# Redesigning a minibinder for VacJ, change by change

The surface this binder covers on VacJ, from Oceanospirillales, has two parts. One is a patch of helices and loops where acidic side chains surround aromatic ones. The other is a short strand with a leucine-bearing tail. The 72-residue binder meets them mainly with its opening strand and second helix.

Target sequence: MKLLNRSAVSLKPTALFVEWANRVNPDEAMALEAFRAEGSIYLFDEVEQEEDFEQWLSLQAVQLFENELAAWEEDEGLWPSVRDYSLFVQWFDVEPQLVCFDVSDQPLMRADLEAL

Starting binder: SVEIGGVPPKNIEQDIENTEIFLKWARKMLPIYEKMAKKKATVGRRKAVGQTKRAIRILDAILAALKEEAAQ

Predicted complex (target, then binder):
């Protein structure tokens, strides 16, 4: 078992995200509870103070928002046109976890997904 | 680029090789996630399928560009 020098944050969609998600993919519609039961984990560098987490989140919000939108709908033309921090905090409940462990024996691979 | 075990590729040939290793993993996982999503439709399974497809598409484009650059 290995301790990572990272904290994690989980995003739990609110009704606003779910209403959008079900509107753009009505054939795959799911209940709010289903969206909130499972989500992505985002690793970040540990913070020394709680206000440092808020600052980090405000700087990352657009990227996190867009990754969540892309996970559900890859067509950016169907995304909300505004994707700032103010909308982000309305669309997601943010759940940090301070300590992360890696129990895999395999080397971690990290792929950069920035477009060419 | 793809880093393995915290080690970034040293050159373009290593970057190609690392990218192919990651794509092999992703192509193995995609049908597994698709089967899971068919068996039980959950948000996490749908997102795993979508994100794996997206990663394959992006990394295929990156791999093609790397191979073209390496051939110059």
């Amino acid at each position: 078992m290995k301790l990572l020098n990272r904290s994690a944050v989980s995003l739990k969609p609110t009704a606003l995200f779910v209403e959008w998600a079900n509107r753009v993919n009505p054939d795959e519609a799911m209940a709010l509870e289903a969206f909130r039961a499972e989500g992505s984990i985002y690793l970040f560098d540990e913070v020394e103070q709680e206000e440092d987490f808020e600052q980090w989140l405000s700087l990352q919000a657009v990227q996190l928002f867009e990754n969540e939108l892309a996970a559900w709908e890859e067509d950016e033309g169907l995304w909300p046109s505004v994707r700032d921090y103010s909308l982000f905090v309305q669309w997601f409940d943010v759940e940090p976890q301070l300590v992360c462990f890696d129990v895999s024996d395999q080397p971690l691979m990290r792929a950069d997904l920035e477009a060419l | 680029s793809v880093e393995i075990g915290g080690v970034p590729p040293k050159n373009i040939e290593q970057d190609i090789e690392n990218t192919e290793i990651f794509l092999k993993w992703a192509r193995k996982m995609l049908p597994i996630y698709e089967k899971m999503a068919k068996k039980k439709a959950t948000v996490g399974r749908r997102k795993a399928v979508g994100q794996t497809k997206r990663a394959i598409r992006i990394l295929d484009a990156i791999l093609a560009a790397l191979k073209e650059e390496a051939a110059q």

Nothing here was measured: all structures and outcomes are computed predictions. Each design changes the binder and is compared with the template, the best design so far.

## Gly5Tyr, Thr42Asn and Arg46Tyr

Problem: Gly5 pairs with target Leu108 through the backbone, Thr42 hydrogen-bonds to target Glu38, and Arg46 salt-bridges to target Glu28 and rests on Trp72. What are these changes likely to do to binding?

Solution: Likely nothing, so the template stays. Tyr5 keeps the pairing and adds packing on target Pro107, while Asn42 lets go and Tyr46 only grazes Trp72. Gains and losses may cancel.

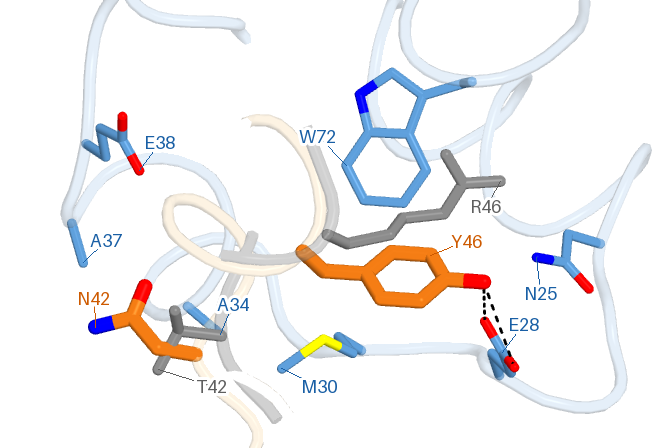
Arg46Tyr and Thr42Asn near target Glu28, Glu38 and Trp72, with old side chains gray, new ones orange and target residues blue. Here and below, any dashes link polar atoms that lie close in one sampled model; a bond that most other predictions lack is treated as absent in the text.

## Val2Ala

Problem: Val2, in the binder's strand, packs against target Ala111. Does alanine favour predicted binding or disfavour it?

Solution: It disfavours it. Ala2 still touches Ala111, but binder Leu59 no longer does. Valine's branched side chain probably supports the strand and fills this corner better.

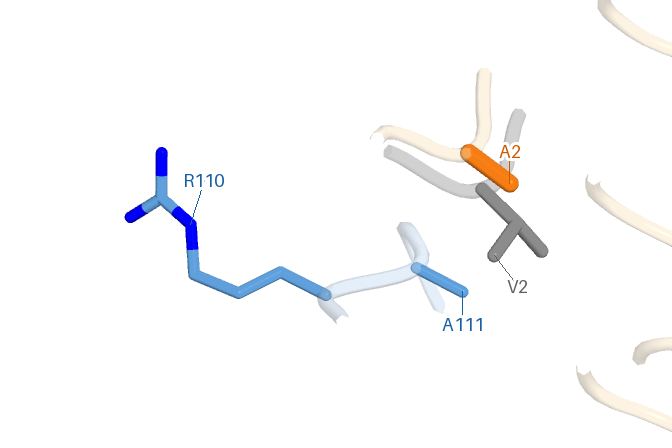
Val2Ala beside target Arg110 and Ala111.

## Gly50Ala

Problem: Gly50, in the second helix, has no lasting target contact. Would alanine leave the binder binding any differently?

Solution: Yes, more strongly in the prediction, and this becomes the template. Ala50 settles against target Ala71, which binder Lys47 leaves. Replacing a flexible glycine probably steadies the helix, and the new contact may help too.

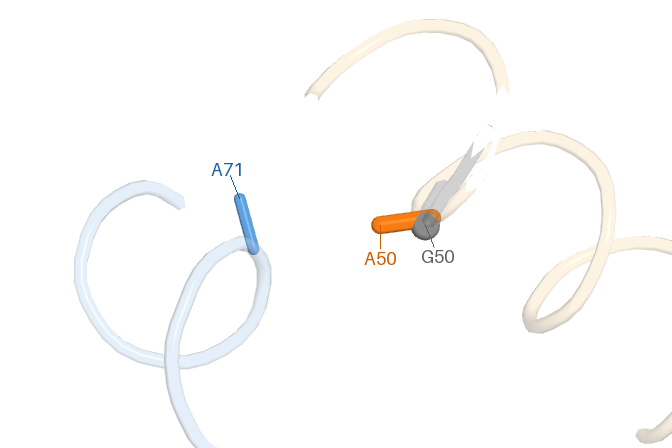
Gly50Ala beside target Ala71.

## Glu3Arg

Problem: Glu3 holds target Arg110 through both backbone pairing and a salt bridge. What's arginine likely to do to binding?

Solution: Likely diminish it. The pairing survives, but two positive side chains now sit together, so repulsion presumably replaces attraction.

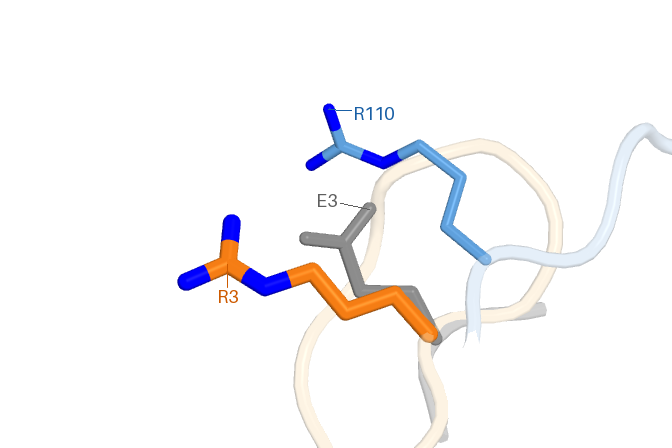
Glu3Arg beside target Arg110.

## Ser1Asn, Leu59Phe and Ile62Glu

Problem: Ser1 pairs with target Asp112, Leu59 lies against target Ala111 and Leu113, and Ile62 against target Leu116. Do these changes favour binding or disfavour it?

Solution: They are predicted to disfavour it. Asn1 keeps the backbone bond, but Phe59 loses Leu113 and Glu62 loses Leu116. Binder Ile4 and Phe22 also leave target Met109, so looser hydrophobic packing is a plausible cause.

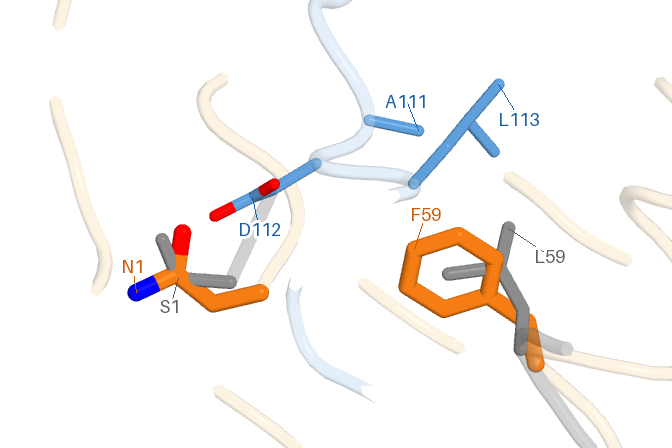
Leu59Phe and Ser1Asn near target Ala111, Asp112 and Leu113.

## Ile4Gln, Arg46Ala and Leu59Arg

Problem: Ile4 packs on target Pro107 and Met109, Arg46 engages target Glu28, Ala71 and Trp72, and Leu59 covers target Ala111 and Leu113. Would the changed binder hold on any differently?

Solution: Yes, far more weakly in the model. Gln4 keeps only Met109, Ala46 loses its contacts, and Arg59 trades packing for a hydrogen bond to the target's Asp112 backbone. Both parts of the interface suffer, so no single change can be blamed.

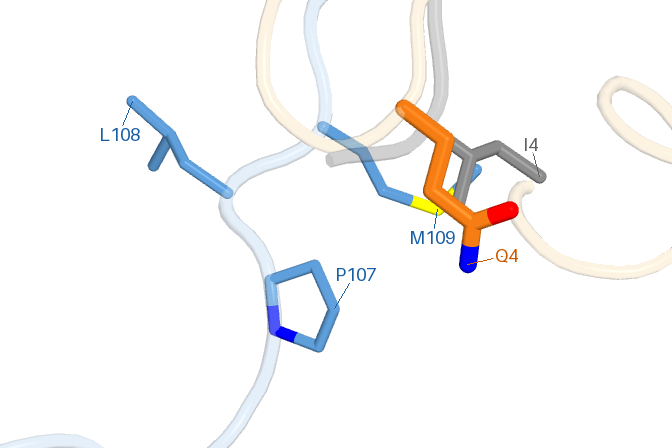
Ile4Gln near target Pro107, Leu108 and Met109.

## Glu3Asp, Arg45His and Arg46Gln

Problem: Glu3 salt-bridges to target Arg110, Arg45 brushes target Glu38, and Arg46 links target Glu28, Ala71 and Trp72. What are these changes likely to do to binding?

Solution: Likely diminish it. Asp3 keeps its salt bridge, His45 has no steady partner, and Gln46 retains only the Trp72 packing. Binder Gly44 also loses its bond to Glu38. Fewer polar links to the acidic patch may explain the drop.

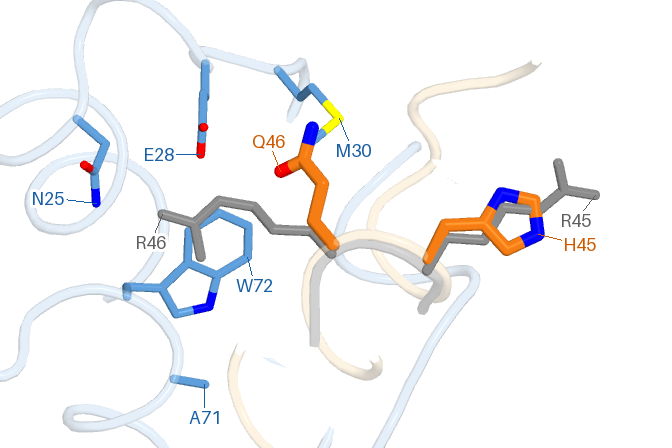
Arg46Gln and Arg45His near target Glu28, Ala71 and Trp72.

## Ser1Asp, Val2Lys and Val43Tyr

Problem: Ser1 and Val2 meet target Asp112 and Ala111, while Val43 nestles among target Met30, Ala34, Phe35, Glu38 and Trp72. Do these changes favour binding or disfavour it?

Solution: They strongly disfavour predicted binding. Tyr43 reaches target Pro13, Phe17 and Glu68, but Asp1 and Lys2 detach, and the backbone bonds to target Arg110 and Leu108 vanish. The unzipped strand probably outweighs anything tyrosine adds.

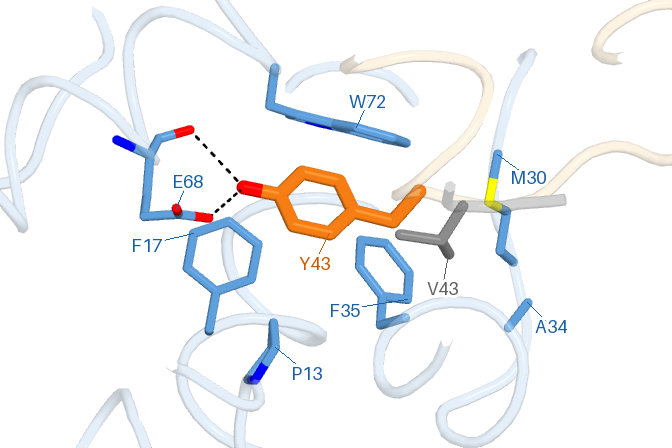
Val43Tyr among target Pro13, Phe17, Phe35, Glu68 and Trp72.

## Arg46Pro, Lys47Leu and Ile62Leu

Problem: Arg46 and Lys47 salt-bridge to target Glu28 and Glu68 respectively, and Ile62 touches target Leu116. Would these changes alter binding?

Solution: Yes, the model expects it to weaken. Both bridges go, and Leu62 loses Leu116. Leu47 now lies along target Glu38 to Ser40 and Trp72, while binder Val43 leaves much of its pocket. The helix seems to shift, perhaps because proline constrains its first turn.

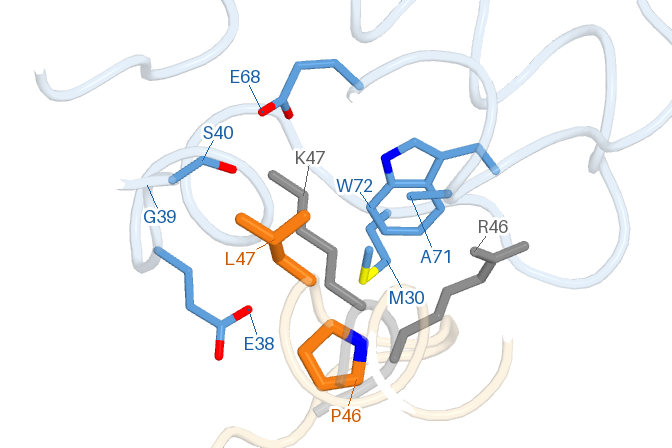
Lys47Leu and Arg46Pro near target Glu38, Glu68 and Trp72.

## Arg45His, Arg57Met and Leu59Met

Problem: Arg45 skims target Glu38, Arg57 salt-bridges to target Glu74, and Leu59 packs on target Ala111 and Leu113. What are these changes likely to do to binding?

Solution: Likely nothing, and the template stands. His45 and Met57 make no steady contact, suggesting that those arginines are dispensable. Met59, flexible and hydrophobic, keeps leucine's partners.

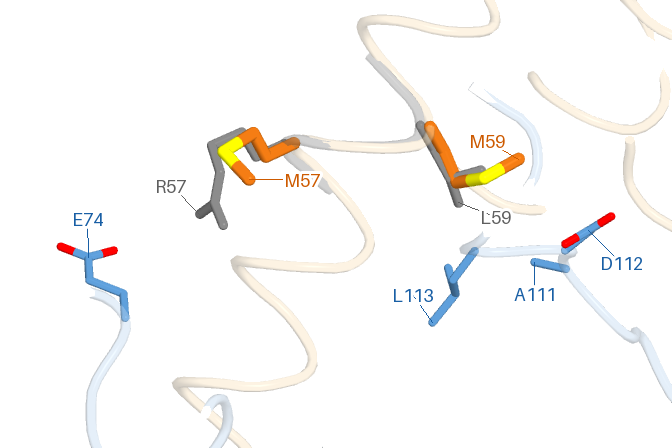
Leu59Met and Arg57Met near target Glu74, Ala111 and Leu113.

## Glu13Asn

Problem: Glu13, in the first helix, makes no regular target contact. Does asparagine favour predicted binding or disfavour it?

Solution: Neither, it seems, so Glu13 stays. Asn13 is also out of contact, which probably leaves the interface undisturbed.

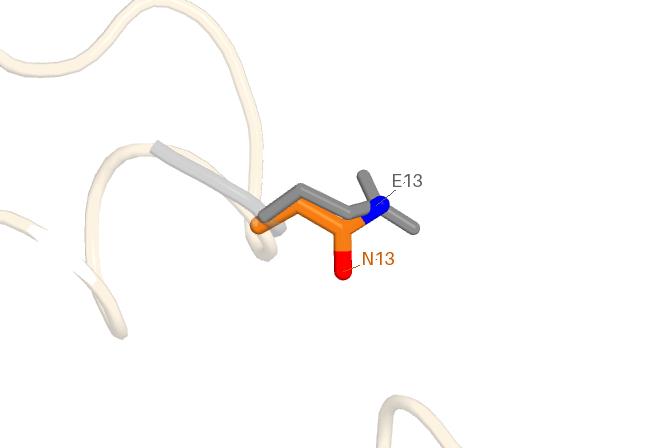
Glu13Asn, with no target residue close enough to draw.

## Ile12Val, Gln14Glu and Lys39Glu

Problem: These first-helix residues all lack steady target contacts. Would changing them leave the binder binding any differently?

Solution: Yes, it is predicted to bind more strongly, and all three changes join Ala50 in the template. The new residues make no steady contacts either, so the interface does not explain the gain. An effect on the binder's own fold is possible.

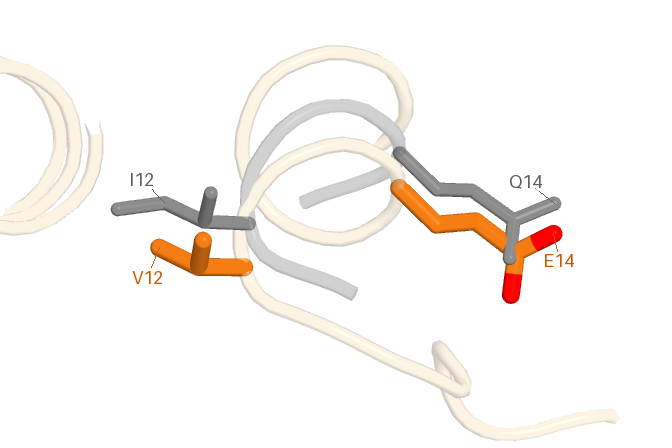
Ile12Val and Gln14Glu, with no target residue near enough to show.

## Arg46Leu, Gln51Ser and Arg57Asn

Problem: Arg46 bridges to target Glu28 and bonds to the backbone of Ala71 and Trp72. Gln51 hydrogen-bonds to target Asn67, and Arg57 now just grazes target Glu74. What's the likely effect on binding?

Solution: Likely a decline. Leu46 packs on Glu28 and Trp72 but cannot make arginine's polar bonds, Ser51 falls short of Asn67, and Asn57 has no partner. The losses at 46 and 51 are the likelier causes, since Arg57 was replaceable earlier.

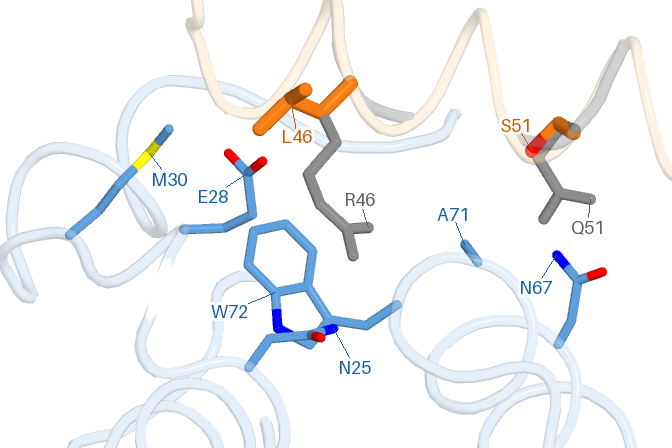
Arg46Leu and Gln51Ser near target Glu28, Asn67, Ala71 and Trp72.

## Ile4Val

Problem: Ile4 rests on target Met109. Does the smaller valine favour binding or disfavour it?

Solution: It disfavours it, according to the model. Val4 touches both Met109 and target Pro107, while binder Ile21 replaces Trp25 against Met109. Isoleucine's exact shape may suit this cluster better, though the contacts alone do not show why.

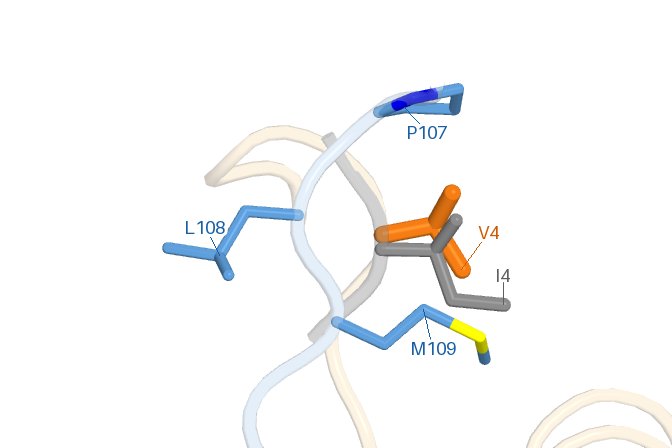
Ile4Val beside target Pro107, Leu108 and Met109.

## Ile4Leu, Ala41Ser and Gly44Pro

Problem: Ile4 packs on target Met109, Ala41 brushes target Met30, and Gly44's backbone hydrogen-bonds to target Glu38. Would these changes alter binding?

Solution: Yes, predicted binding is much weaker. Leu4 rearranges the Met109 cluster as valine did, and Ser41 still only brushes Met30. Pro44 touches Glu38 but has no amide hydrogen to donate, and binder Arg46 loses its bonds to target Ala71 and Trp72. Both disturbed regions may contribute.

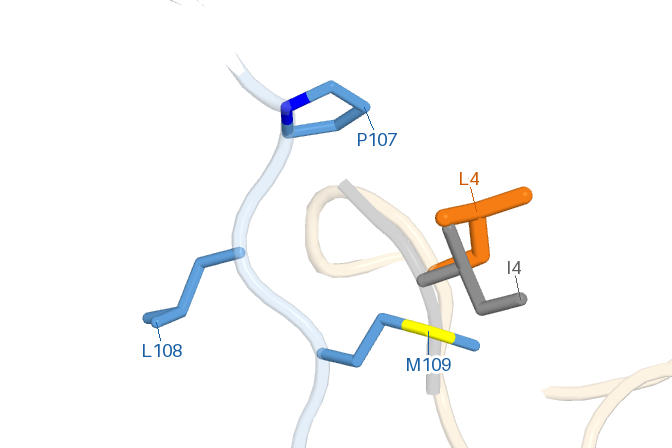
Ile4Leu beside target Pro107, Leu108 and Met109.

## Val43Leu, Ala50Arg and Ala61Ser

Problem: Val43 sits among target Met30, Ala34, Phe35 and Trp72, Ala50 now lightly touches target Ala71, and Ala61 has no partner. What are these changes likely to do to binding?

Solution: Likely nothing, so none is kept. Leu43 reaches target Phe17, Arg50 salt-bridges to target Glu74, and Ser61 grazes target Leu116. Binder Gly44 and Gln51 each give up a hydrogen bond, which may offset the gains.

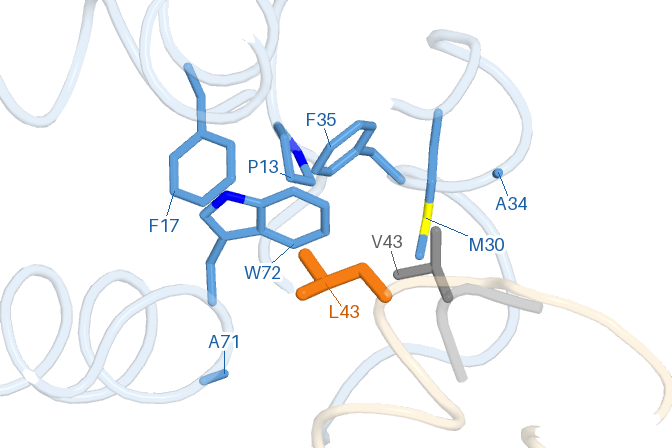
Val43Leu among target Phe17, Ala34, Phe35 and Trp72.

## Ile4Val, Ile58Arg and Ile62Tyr

Problem: These isoleucines pack on target Met109, Leu113 and Leu116 respectively. Does replacing them favour binding or disfavour it?

Solution: The prediction disfavours it. Val4 again adds target Pro107, Arg58 bonds to the Leu113 backbone, and both Arg58 and Tyr62 lean on Leu116. Ile4Val was unfavourable alone and could account for the result.

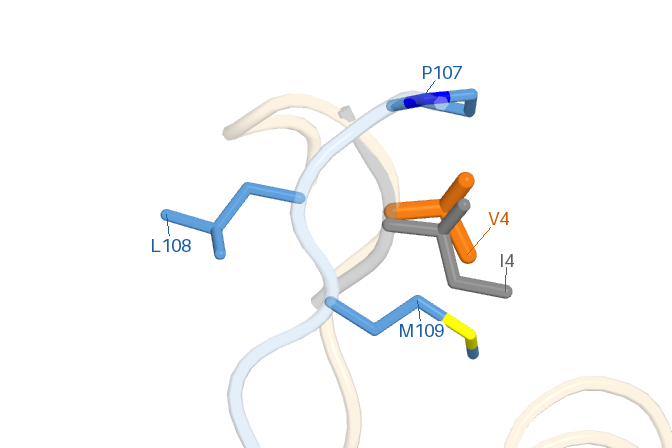
Ile4Val near target Pro107 and Met109.

## Ala61Leu

Problem: Ala61, late in the second helix, has no steady target contact. Would leucine leave the binder binding any differently?

Solution: No, essentially no differently in the model, and Ala61 stays. Leu61 just reaches target Leu116, probably too lightly to matter.

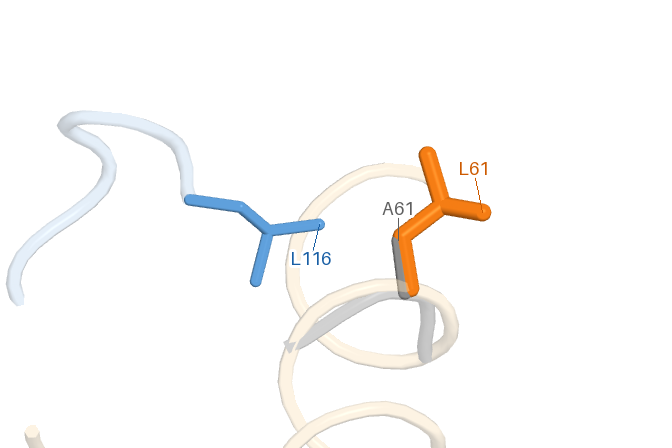
Ala61Leu near target Leu116.

## Ile62Gln

Problem: Ile62 packs against target Leu116. What's glutamine likely to do to binding?

Solution: Likely nothing, so the template is unchanged. Gln62 still touches Leu116 and adds a hydrogen bond to the target's Asp112 backbone, which may make up for its less hydrophobic side chain.

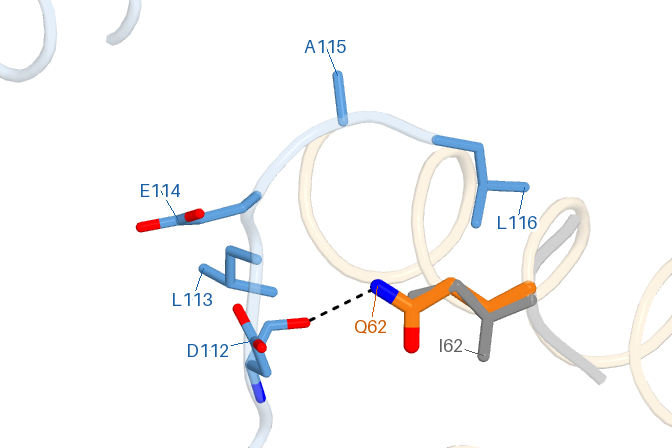
Ile62Gln near target Asp112, Leu113 and Leu116.

## What this target wants

The best design carries Ile12Val, Gln14Glu, Lys39Glu and Gly50Ala. It is predicted to bind far better than the starting binder, with a confidently modelled interface.

Final binder: SVEIGGVPPKNVEEDIENTEIFLKWARKMLPIYEKMAKEKATVGRRKAVAQTKRAIRILDAILAALKEEAAQ

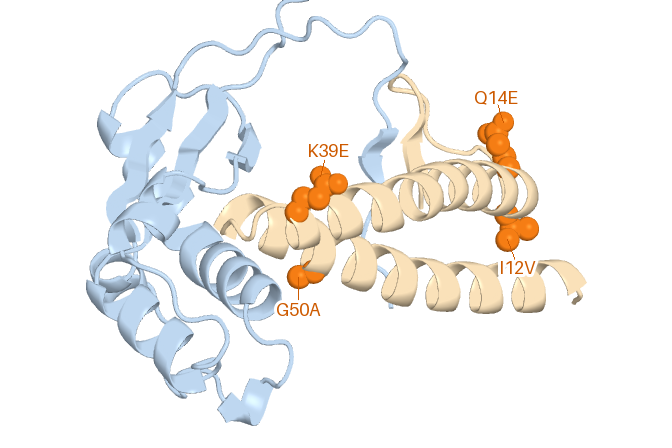
The final complex, with the target pale blue, the binder pale orange and side chains that differ from the start as orange spheres.

Along the target's strand, the predictions favor intact backbone pairing by binder residues 1, 3 and 5. They favor valine at 2, a negative charge at 3 facing target Arg110, and isoleucine at 4, which joins binder Phe22 and Trp25 around target Met109. Binder positions 58 and 59 cover target Leu113, with leucine or methionine suiting 59. Position 62 accepts isoleucine or glutamine against target Leu116.

On the helical patch, they favor valine or leucine at binder position 43, a backbone at 44 free to bond to target Glu38, and a helix-forming residue such as alanine at 50. Binder Arg46, Lys47 and Gln51 complement the acidic and polar groups there, though they were only changed alongside other residues, and one design with Tyr46 held level.

The clearest things to avoid are shrinking Val2 or Ile4 and placing a positive charge at 3. Combined changes also argue against charged residues at the strand's tip, proline at 44 or 46, and phenylalanine or arginine at 59.